Designing a minibinder against an L,D-TPase catalytic domain

A tryptophan, one of a close pair on a single loop, is the landmark of the site studied here. The target is an L,D-TPase catalytic domain-containing protein from Pseudomonadota, and the binder is a helical protein of 90 residues. All structures and effects on binding described here come from computer prediction, not from experiment.

Target sequence: MARIGSGSPPPDAPLAQQADLVRVYKSERRMVLLKGDVPISTYRISLGQAADAGRKQREGDEKTPEGRYEIDWRNPKSMAHLSLHISYPNPDDRRNAESNGFPPGGNIMIHGLQEAHRLWDWTDGCIAVTNTEMRDIWARVPNHTPIDIMP

Starting binder: MSERRRRRIIELKEKLARLAKRFPELEEVVRRLNKVGEGEISEDDLKIILAYMKRLLRVAKAKNERAAERDIAGLIEMLEKMIRQQREER

The two are predicted to dock like this:
Amino acid sequence: MARIGSGSPPPDAPLAQQADLVRVYKSERRMVLLKGDVPISTYRISLGQAADAGRKQREGDEKTPEGRYEIDWRNPKSMAHLSLHISYPNPDDRRNAESNGFPPGGNIMIHGLQEAHRLWDWTDGCIAVTNTEMRDIWARVPNHTPIDIMP
Amino acid sequence: MSERRRRRIIELKEKLARLAKRFPELEEVVRRLNKVGEGEISEDDLKIILAYMKRLLRVAKAKNERAAERDIAGLIEMLEKMIRQQREER
């Protein structure tokens, strides 16, 4: 069988194996795919370099968002293997940035390019996993899947 | 304008290909850049590559690999310039 993972996205997983919620626990560096409140997959993740300083508040702060979002589009041609776009900023993020006089930023993704032995957070706010894990996530997480990003 | 962008993409590909000999994770990045051809690299992708280069700089510094440090630092400057120029052209 041809090597499918090197450049092409995997096929969608069966519906029973697809998530209806993605949950990120920033403090645990853990992302969980859920279906009907049952964990179906778990990944160790890397976050933005400043993720421990709280929720993302403005463009360029290198923090990972906290709050409720959705996967609003997916990029099968990402330079980071595959990526899922998170709908940051939400209305609360926009109000928070505006009250402080800053643009909220954007372009927050779940993407590959993480080494198998995670050592530290390195992104500008995105959530990074290995390419192998990203393929599994891609197969299981369709567009419009909600994502909760917790402290 | 288009010629200058194409020249920059070629230079980026060459520099990344050399680094990929030390950091195999970059092979996929190089392969995908080859598929861009005369197209434009998205700001999202440039930012991802930039963040990854900053990680590799930390690795190279920790290992005291001075040649890799210089190469990576040069790429960071190039990527930052590319992002700034794309924003100015919007």

The binder initially lays helices 2 and 3 across the target loops bearing M79, W120 and W122. Each trial changes the parent, meaning the best design so far, and is compared with it. All changes are in the binder.

1. V59R replaces a helix 3 valine that rests against target W120. The change is predicted to weaken binding. The arginine loses that contact and lies near target R118, so charge repulsion probably compounds the loss of packing.

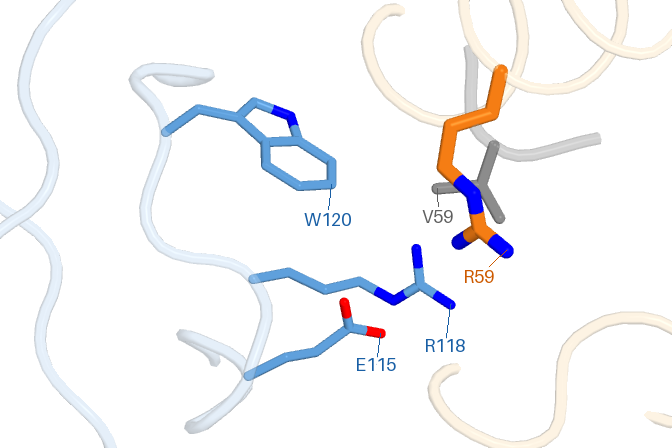
V59R near target E115, R118 and W120, with the old side chain gray, the new one orange and target residues blue. Only one of the repeated predictions is pictured each time, with dashes for its possible hydrogen bonds; the text counts only contacts that most of the models share.

2. A51I enlarges a helix 3 alanine lying against target W122 and T123. The calculation strongly disfavors it and finds no reliable pose. The helix may pass too close to the target here to admit a branched side chain.

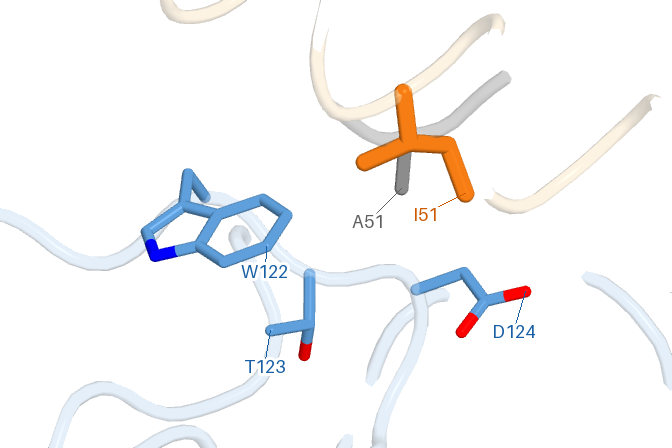
A51I with target W122, T123 and D124.

3. E28Q, E43S, D45S and L56F come together. In helix 2, E28 hydrogen-bonds to target H81. In helix 3, E43 grazes target N107, D45 packs against target M79 and bonds to its backbone, and L56 has no lasting contact. The variant is a far poorer predicted binder. Its placement is uncertain, and although weakened polar anchoring is plausible, no single change can be blamed.

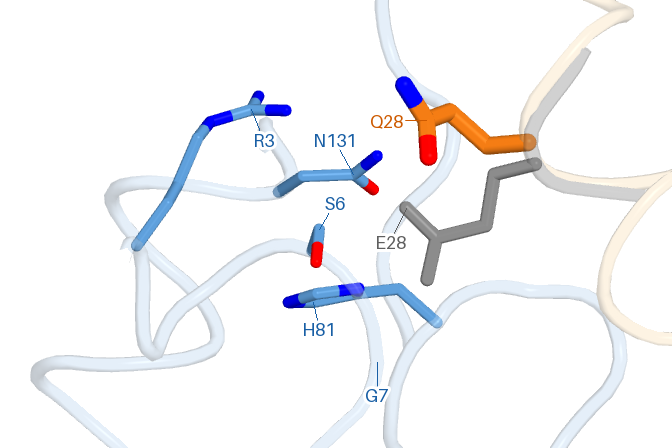
E28Q, laid onto the parent's pose, with target R3, S6, G7, H81 and N131.

4. R32Y, L33V, I48N and R87Y alter three helices. Binder R32 bonds to the target backbone at G7, P76 to S78 and H81. L33 touches target M79, I48 meets target A80 and H111, and R87 pairs with target E59. Binding is predicted to diminish sharply. No dependable complex emerges, perhaps because polar and nonpolar contacts are disturbed at once.

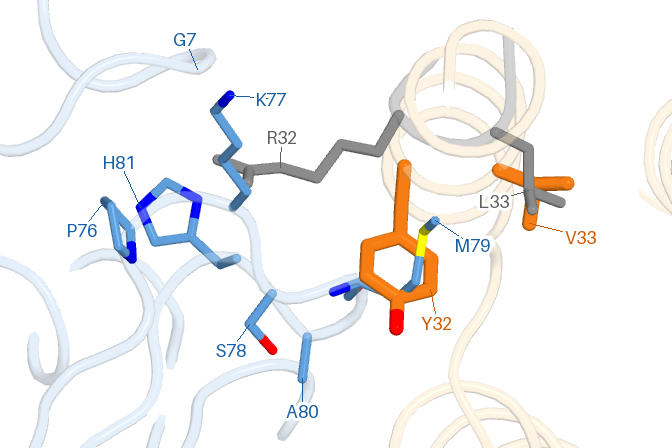
R32Y and L33V, laid onto the parent's pose, with target G7 and P76 through H81.

5. I48T shortens the helix 3 isoleucine that packs on target A80 and H111. This is predicted to impair binding. Threonine keeps A80 but not H111, while binder D44 loses target M109 and binder A51 loses target T123. The larger nonpolar side chain seems to help seat the helix.

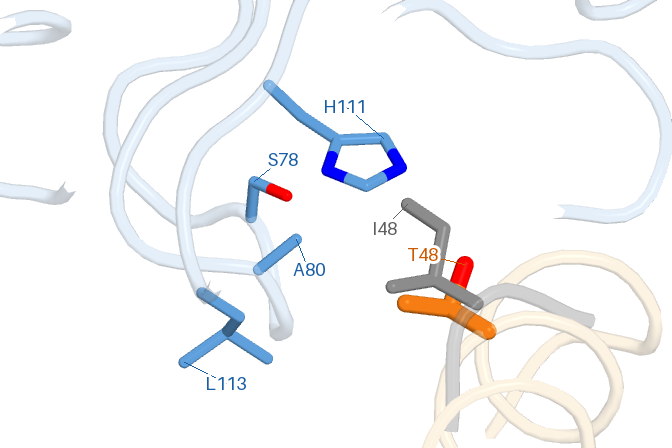
I48T with target S78, A80, H111 and L113.

6. R32M, D45G, Y52W and R58A replace both binder residues bonded to the target's M79 loop, along with Y52, which meets target L113, E115 and W122, and R58, which meets target W120 and D121. The set is strongly disfavored by the calculation. Without a credible pose, the loss of hydrogen bonds at both ends of the site is only a possible cause.

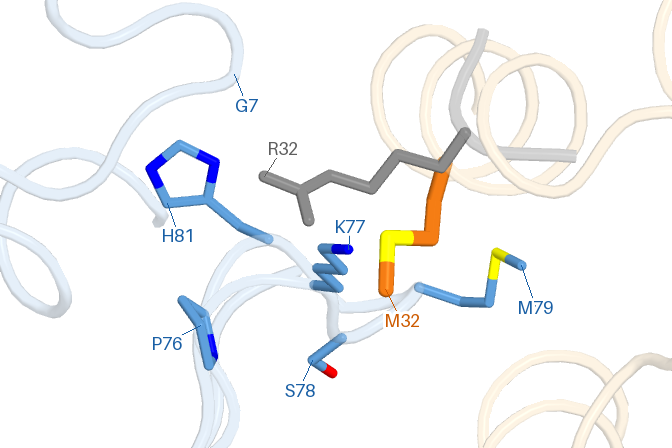
R32M, laid onto the parent's pose, with target G7, P76 to M79 and H81.

7. D45W exchanges the aspartate bonded to the backbone of target M79 for a large ring system. It is predicted to weaken binding greatly, and no reliable pose remains. Tryptophan cannot accept a hydrogen bond as a carboxylate does, and it probably crowds the loop.

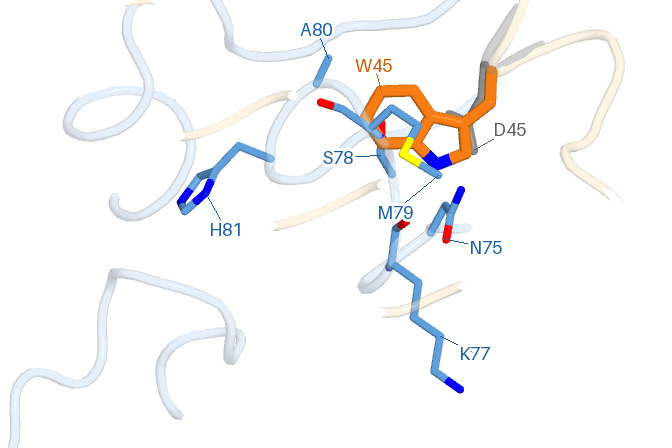
D45W, laid onto the parent's pose, with target N75 and K77 through H81.

8. D44E, I49T, L50K and R55F all fall in helix 3. Binder D44 contacts target N107 and M109, I49 touches target M79, and L50 has no steady partner. R55 pairs with target E115 and lies against W120 and W122. The combination is predicted to strengthen binding and becomes the parent. The pose shifts: E44 hydrogen-bonds to target N75, S78 and S83, and F55 packs on target H117 and both tryptophans. T49 only brushes target M79, but binder V36 and I48 now reach it, while binder E25 and V29 lose target E115 and L113. Glutamate's longer reach and the aromatic packing may both help, though neither is tested alone.

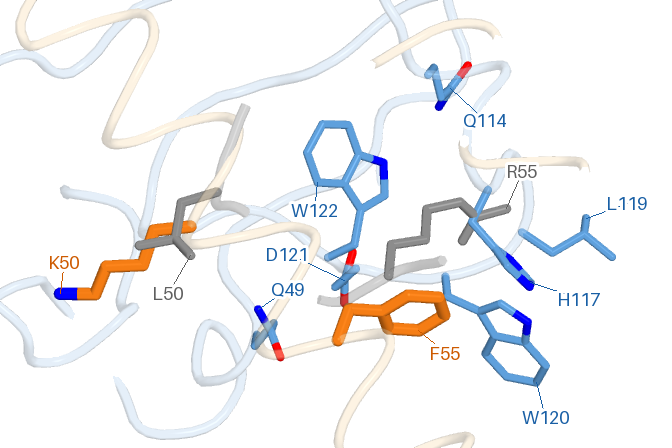
R55F and L50K with target Q49, Q114, H117 and L119 through W122.

9. R31K, L33V, A51I and Y52I are combined. Binder R31 has no steady contact, L33 touches target M79, A51 sits against target Q49, T123 and D124, and Y52 meets target A116 and W122. The result is a much poorer predicted binder, with no trustworthy pose. Crowding by isoleucine 51 would agree with trial 2, but the other changes may contribute.

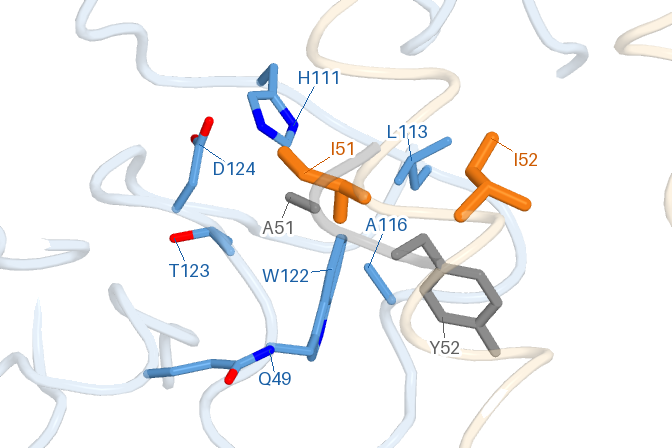
A51I and Y52I with target Q49, H111, L113, A116 and W122 through D124.

10. R32G removes a helix 2 side chain that, in the shifted pose, packs on target M79 and bonds to its backbone. The calculation favors the change, which is carried forward. Glycine only grazes target I4 and M79, so the contacts do not explain the gain. Burying a long, charged side chain here may have cost more than it returned.

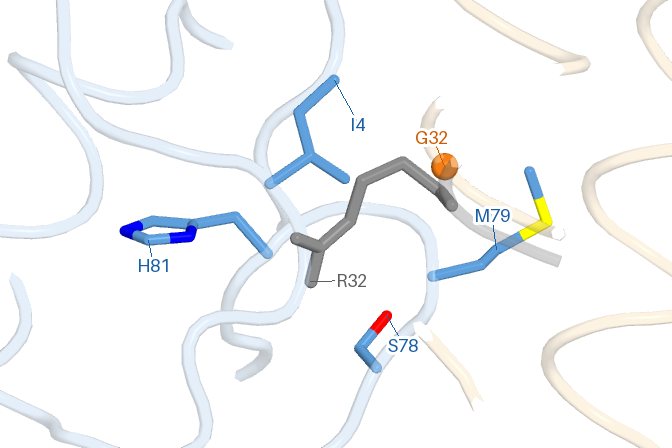
R32G with target I4, S78, M79 and H81.

11. E28K, G32K, K35F and E44R come next. Binder E28 lies against target E115 and A116, G32 skims I4 and M79, K35 touches G5, and E44 bonds to N75, S78 and S83. The set is predicted to impair binding severely, leaving the pose unresolved. Reversing the charge at 44 probably disrupts its hydrogen bonds, though that change is not isolated.

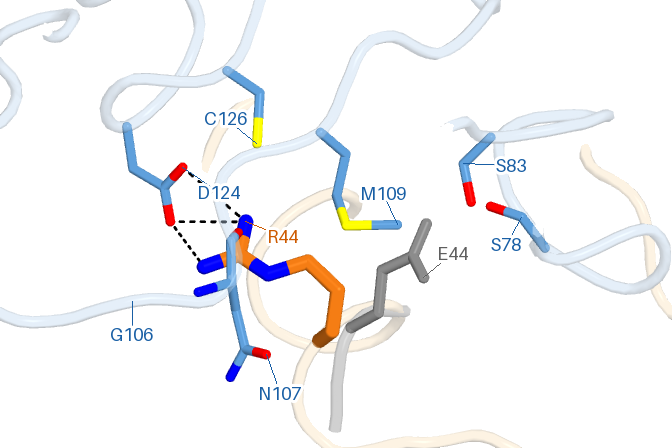
E44R with target S78, S83, G106, N107, M109, D124 and C126.

12. K35R, I41V, K47L and Y52F span helix 2, the following loop and helix 3. Binder K35 touches target G5, I41 has no regular partner, and K47 grazes target G106, N107 and D124. Y52 packs on target A116 and W122 and bonds to the A116 backbone. This variant is predicted to boost binding and becomes the parent. L47 settles against target N107, F52 keeps the ring's packing, R35 brushes target M79 and N131, and binder F55 gains target Q49. Closer nonpolar packing is a plausible shared benefit, and the tyrosine hydroxyl appears dispensable.

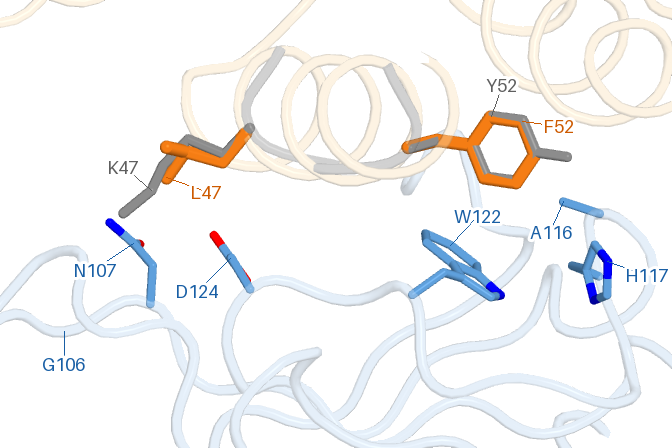
Y52F and K47L with target G106, N107, A116, H117, W122 and D124.

13. E25D, L33M, F52Y and R58E affect residues that respectively skim target A116, touch M79, pack on A116 and W122, and bond to Q49 and E62. The calculation disfavors the set. Y52 gains a hydrogen bond to target H117, but E58 loses steady contact, and binder I48 and A51 lose target W122 and Q49. An acid replacing the partner of target E62 is a likely contributor.

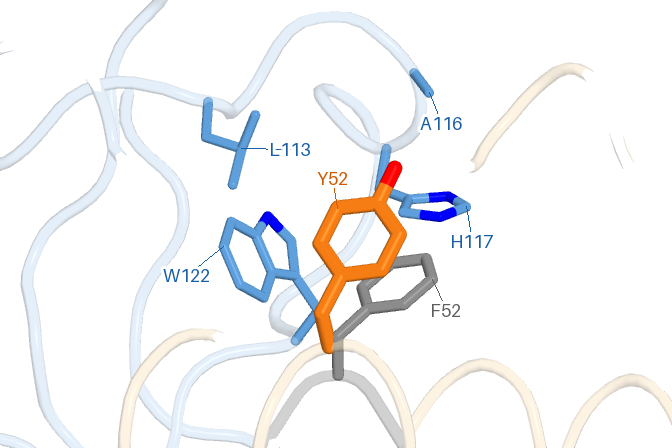
F52Y with target L113, A116, H117 and W122.

14. D45G strips away the helix 3 side chain that packs on target M79 and bonds to its backbone. Binding is predicted to weaken. Glycine hardly reaches M79, and new contacts from binder R35 to that backbone and from binder E25 to target W120 do not compensate. With trial 7, this suggests that aspartate suits the loop in both size and polarity.

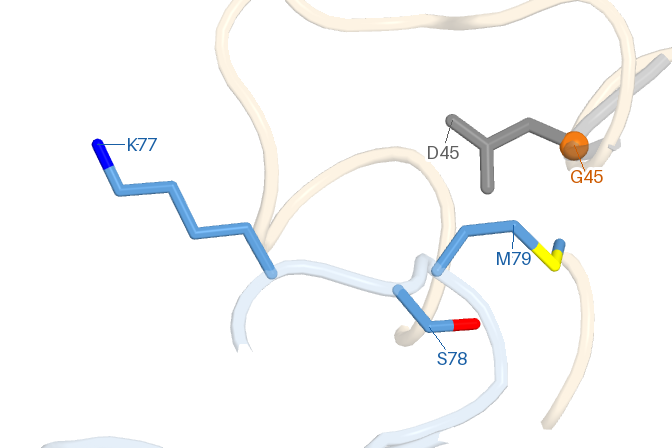
D45G with target K77, S78 and M79.

15. E25G, G32W, L33F and F52W remove one side chain and enlarge three. Binder E25 skims target A116, G32 and L33 border target M79, and F52 meets target A116 and W122. The variant is a poorer predicted binder. W32 and F33 pack on M79, and W52 adds target L113 and H117, yet binder E28 and V36 lose target E115 and M79. The extra bulk may displace neighboring contacts.

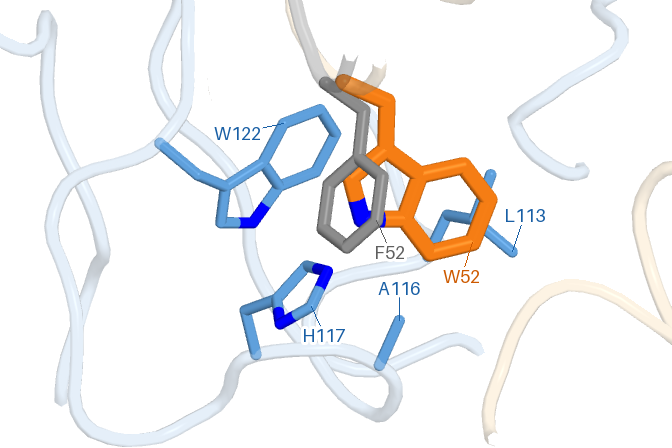
F52W with target L113, A116, H117 and W122.

16. T49S trims a helix 3 threonine in light contact with target M79. Predicted binding is essentially unchanged, and the parent is kept. Serine makes the same glancing contact, so the methyl group seems to matter little.

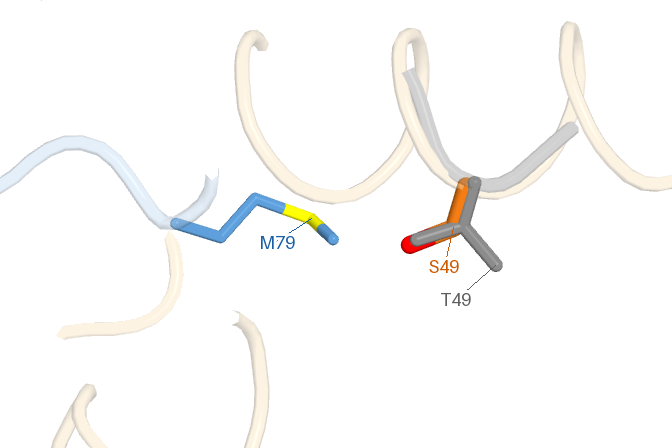
T49S with target M79.

17. E25L, G32A, A51G and K54R are made together. Binder E25 and G32 graze target A116 and M79 respectively, A51 meets target Q49, T123 and D124, and K54 pairs with target E62. The calculation shows no clear preference, so the parent stays. L25 reaches target R118 and W120, and A32 packs on target M79 and L113. G51 keeps only its backbone bond to target Q49, while R54 preserves the salt bridge. Gains and losses may cancel.

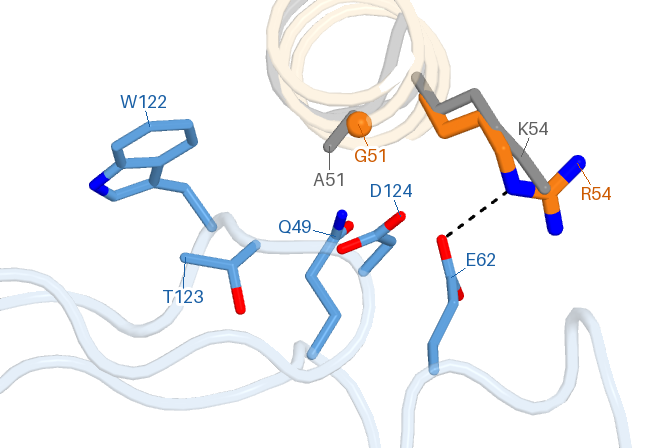
A51G and K54R with target Q49, E62 and W122 through D124.

18. E25L and A51G, at the same contacts, are joined by E44Y and E80D. Binder E44 bonds to target N75, S78 and S83, whereas E80 in helix 4 has no steady contact. The set is predicted to diminish binding greatly. Y44 packs on target W73, N107 and M109 but makes none of those hydrogen bonds. Since the first two changes were tolerated in trial 17, albeit in different company, losing this glutamate is the likeliest cause.

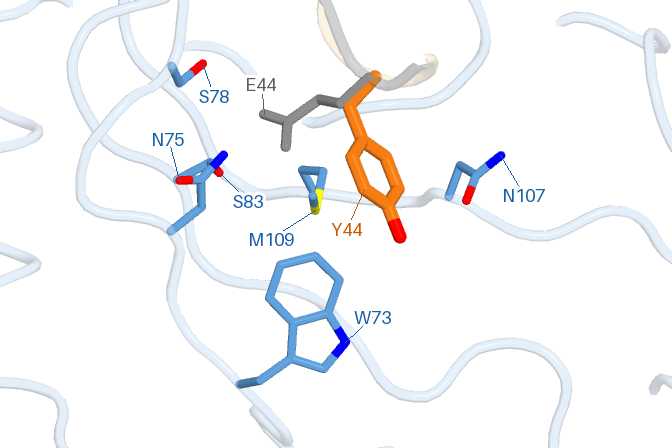
E44Y with target W73, N75, S78, S83, N107 and M109.

The best design is that of trial 12, a far better predicted binder than the start, with a confidently modelled interface. It carries R32G, K35R, I41V, D44E, K47L, I49T, L50K, Y52F and R55F.

Final binder: MSERRRRRIIELKEKLARLAKRFPELEEVVRGLNRVGEGEVSEEDLLITKAFMKFLLRVAKAKNERAAERDIAGLIEMLEKMIRQQREER

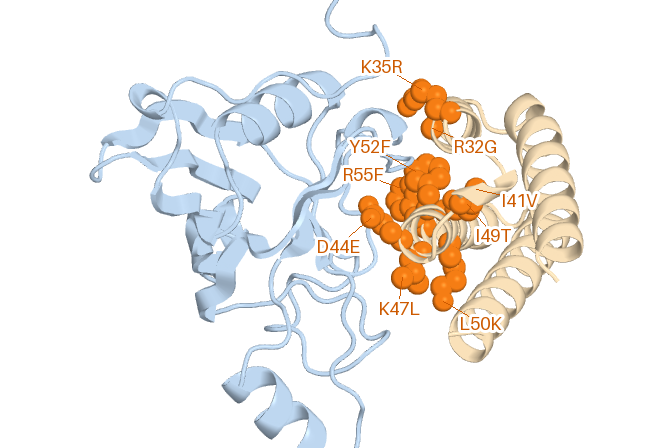
The final complex, with the target pale blue, the binder pale orange and side chains that differ from the start as orange spheres.

Against this target, the predictions favor an interface carried mainly by binder helix 3. Glutamate at 44 serves target N75, S78 and S83, and aspartate at 45 holds the backbone of target M79. Isoleucine at 48 packs among target M79, H111 and W122, with leucine at 47 against target N107. Phenylalanines at 52 and 55 cover the region around target W122, and basic residues at 54, 58 and 87 meet target E62 and E59. Small side chains suit positions 32 and 51. The evidence for 44, 47, 52, 55 and 58 comes only from grouped changes. The calculations argue against bulk at 45 or 51, a small polar residue at 48, a positive charge at 59 near target R118, and giving up the acid at 44 or 45.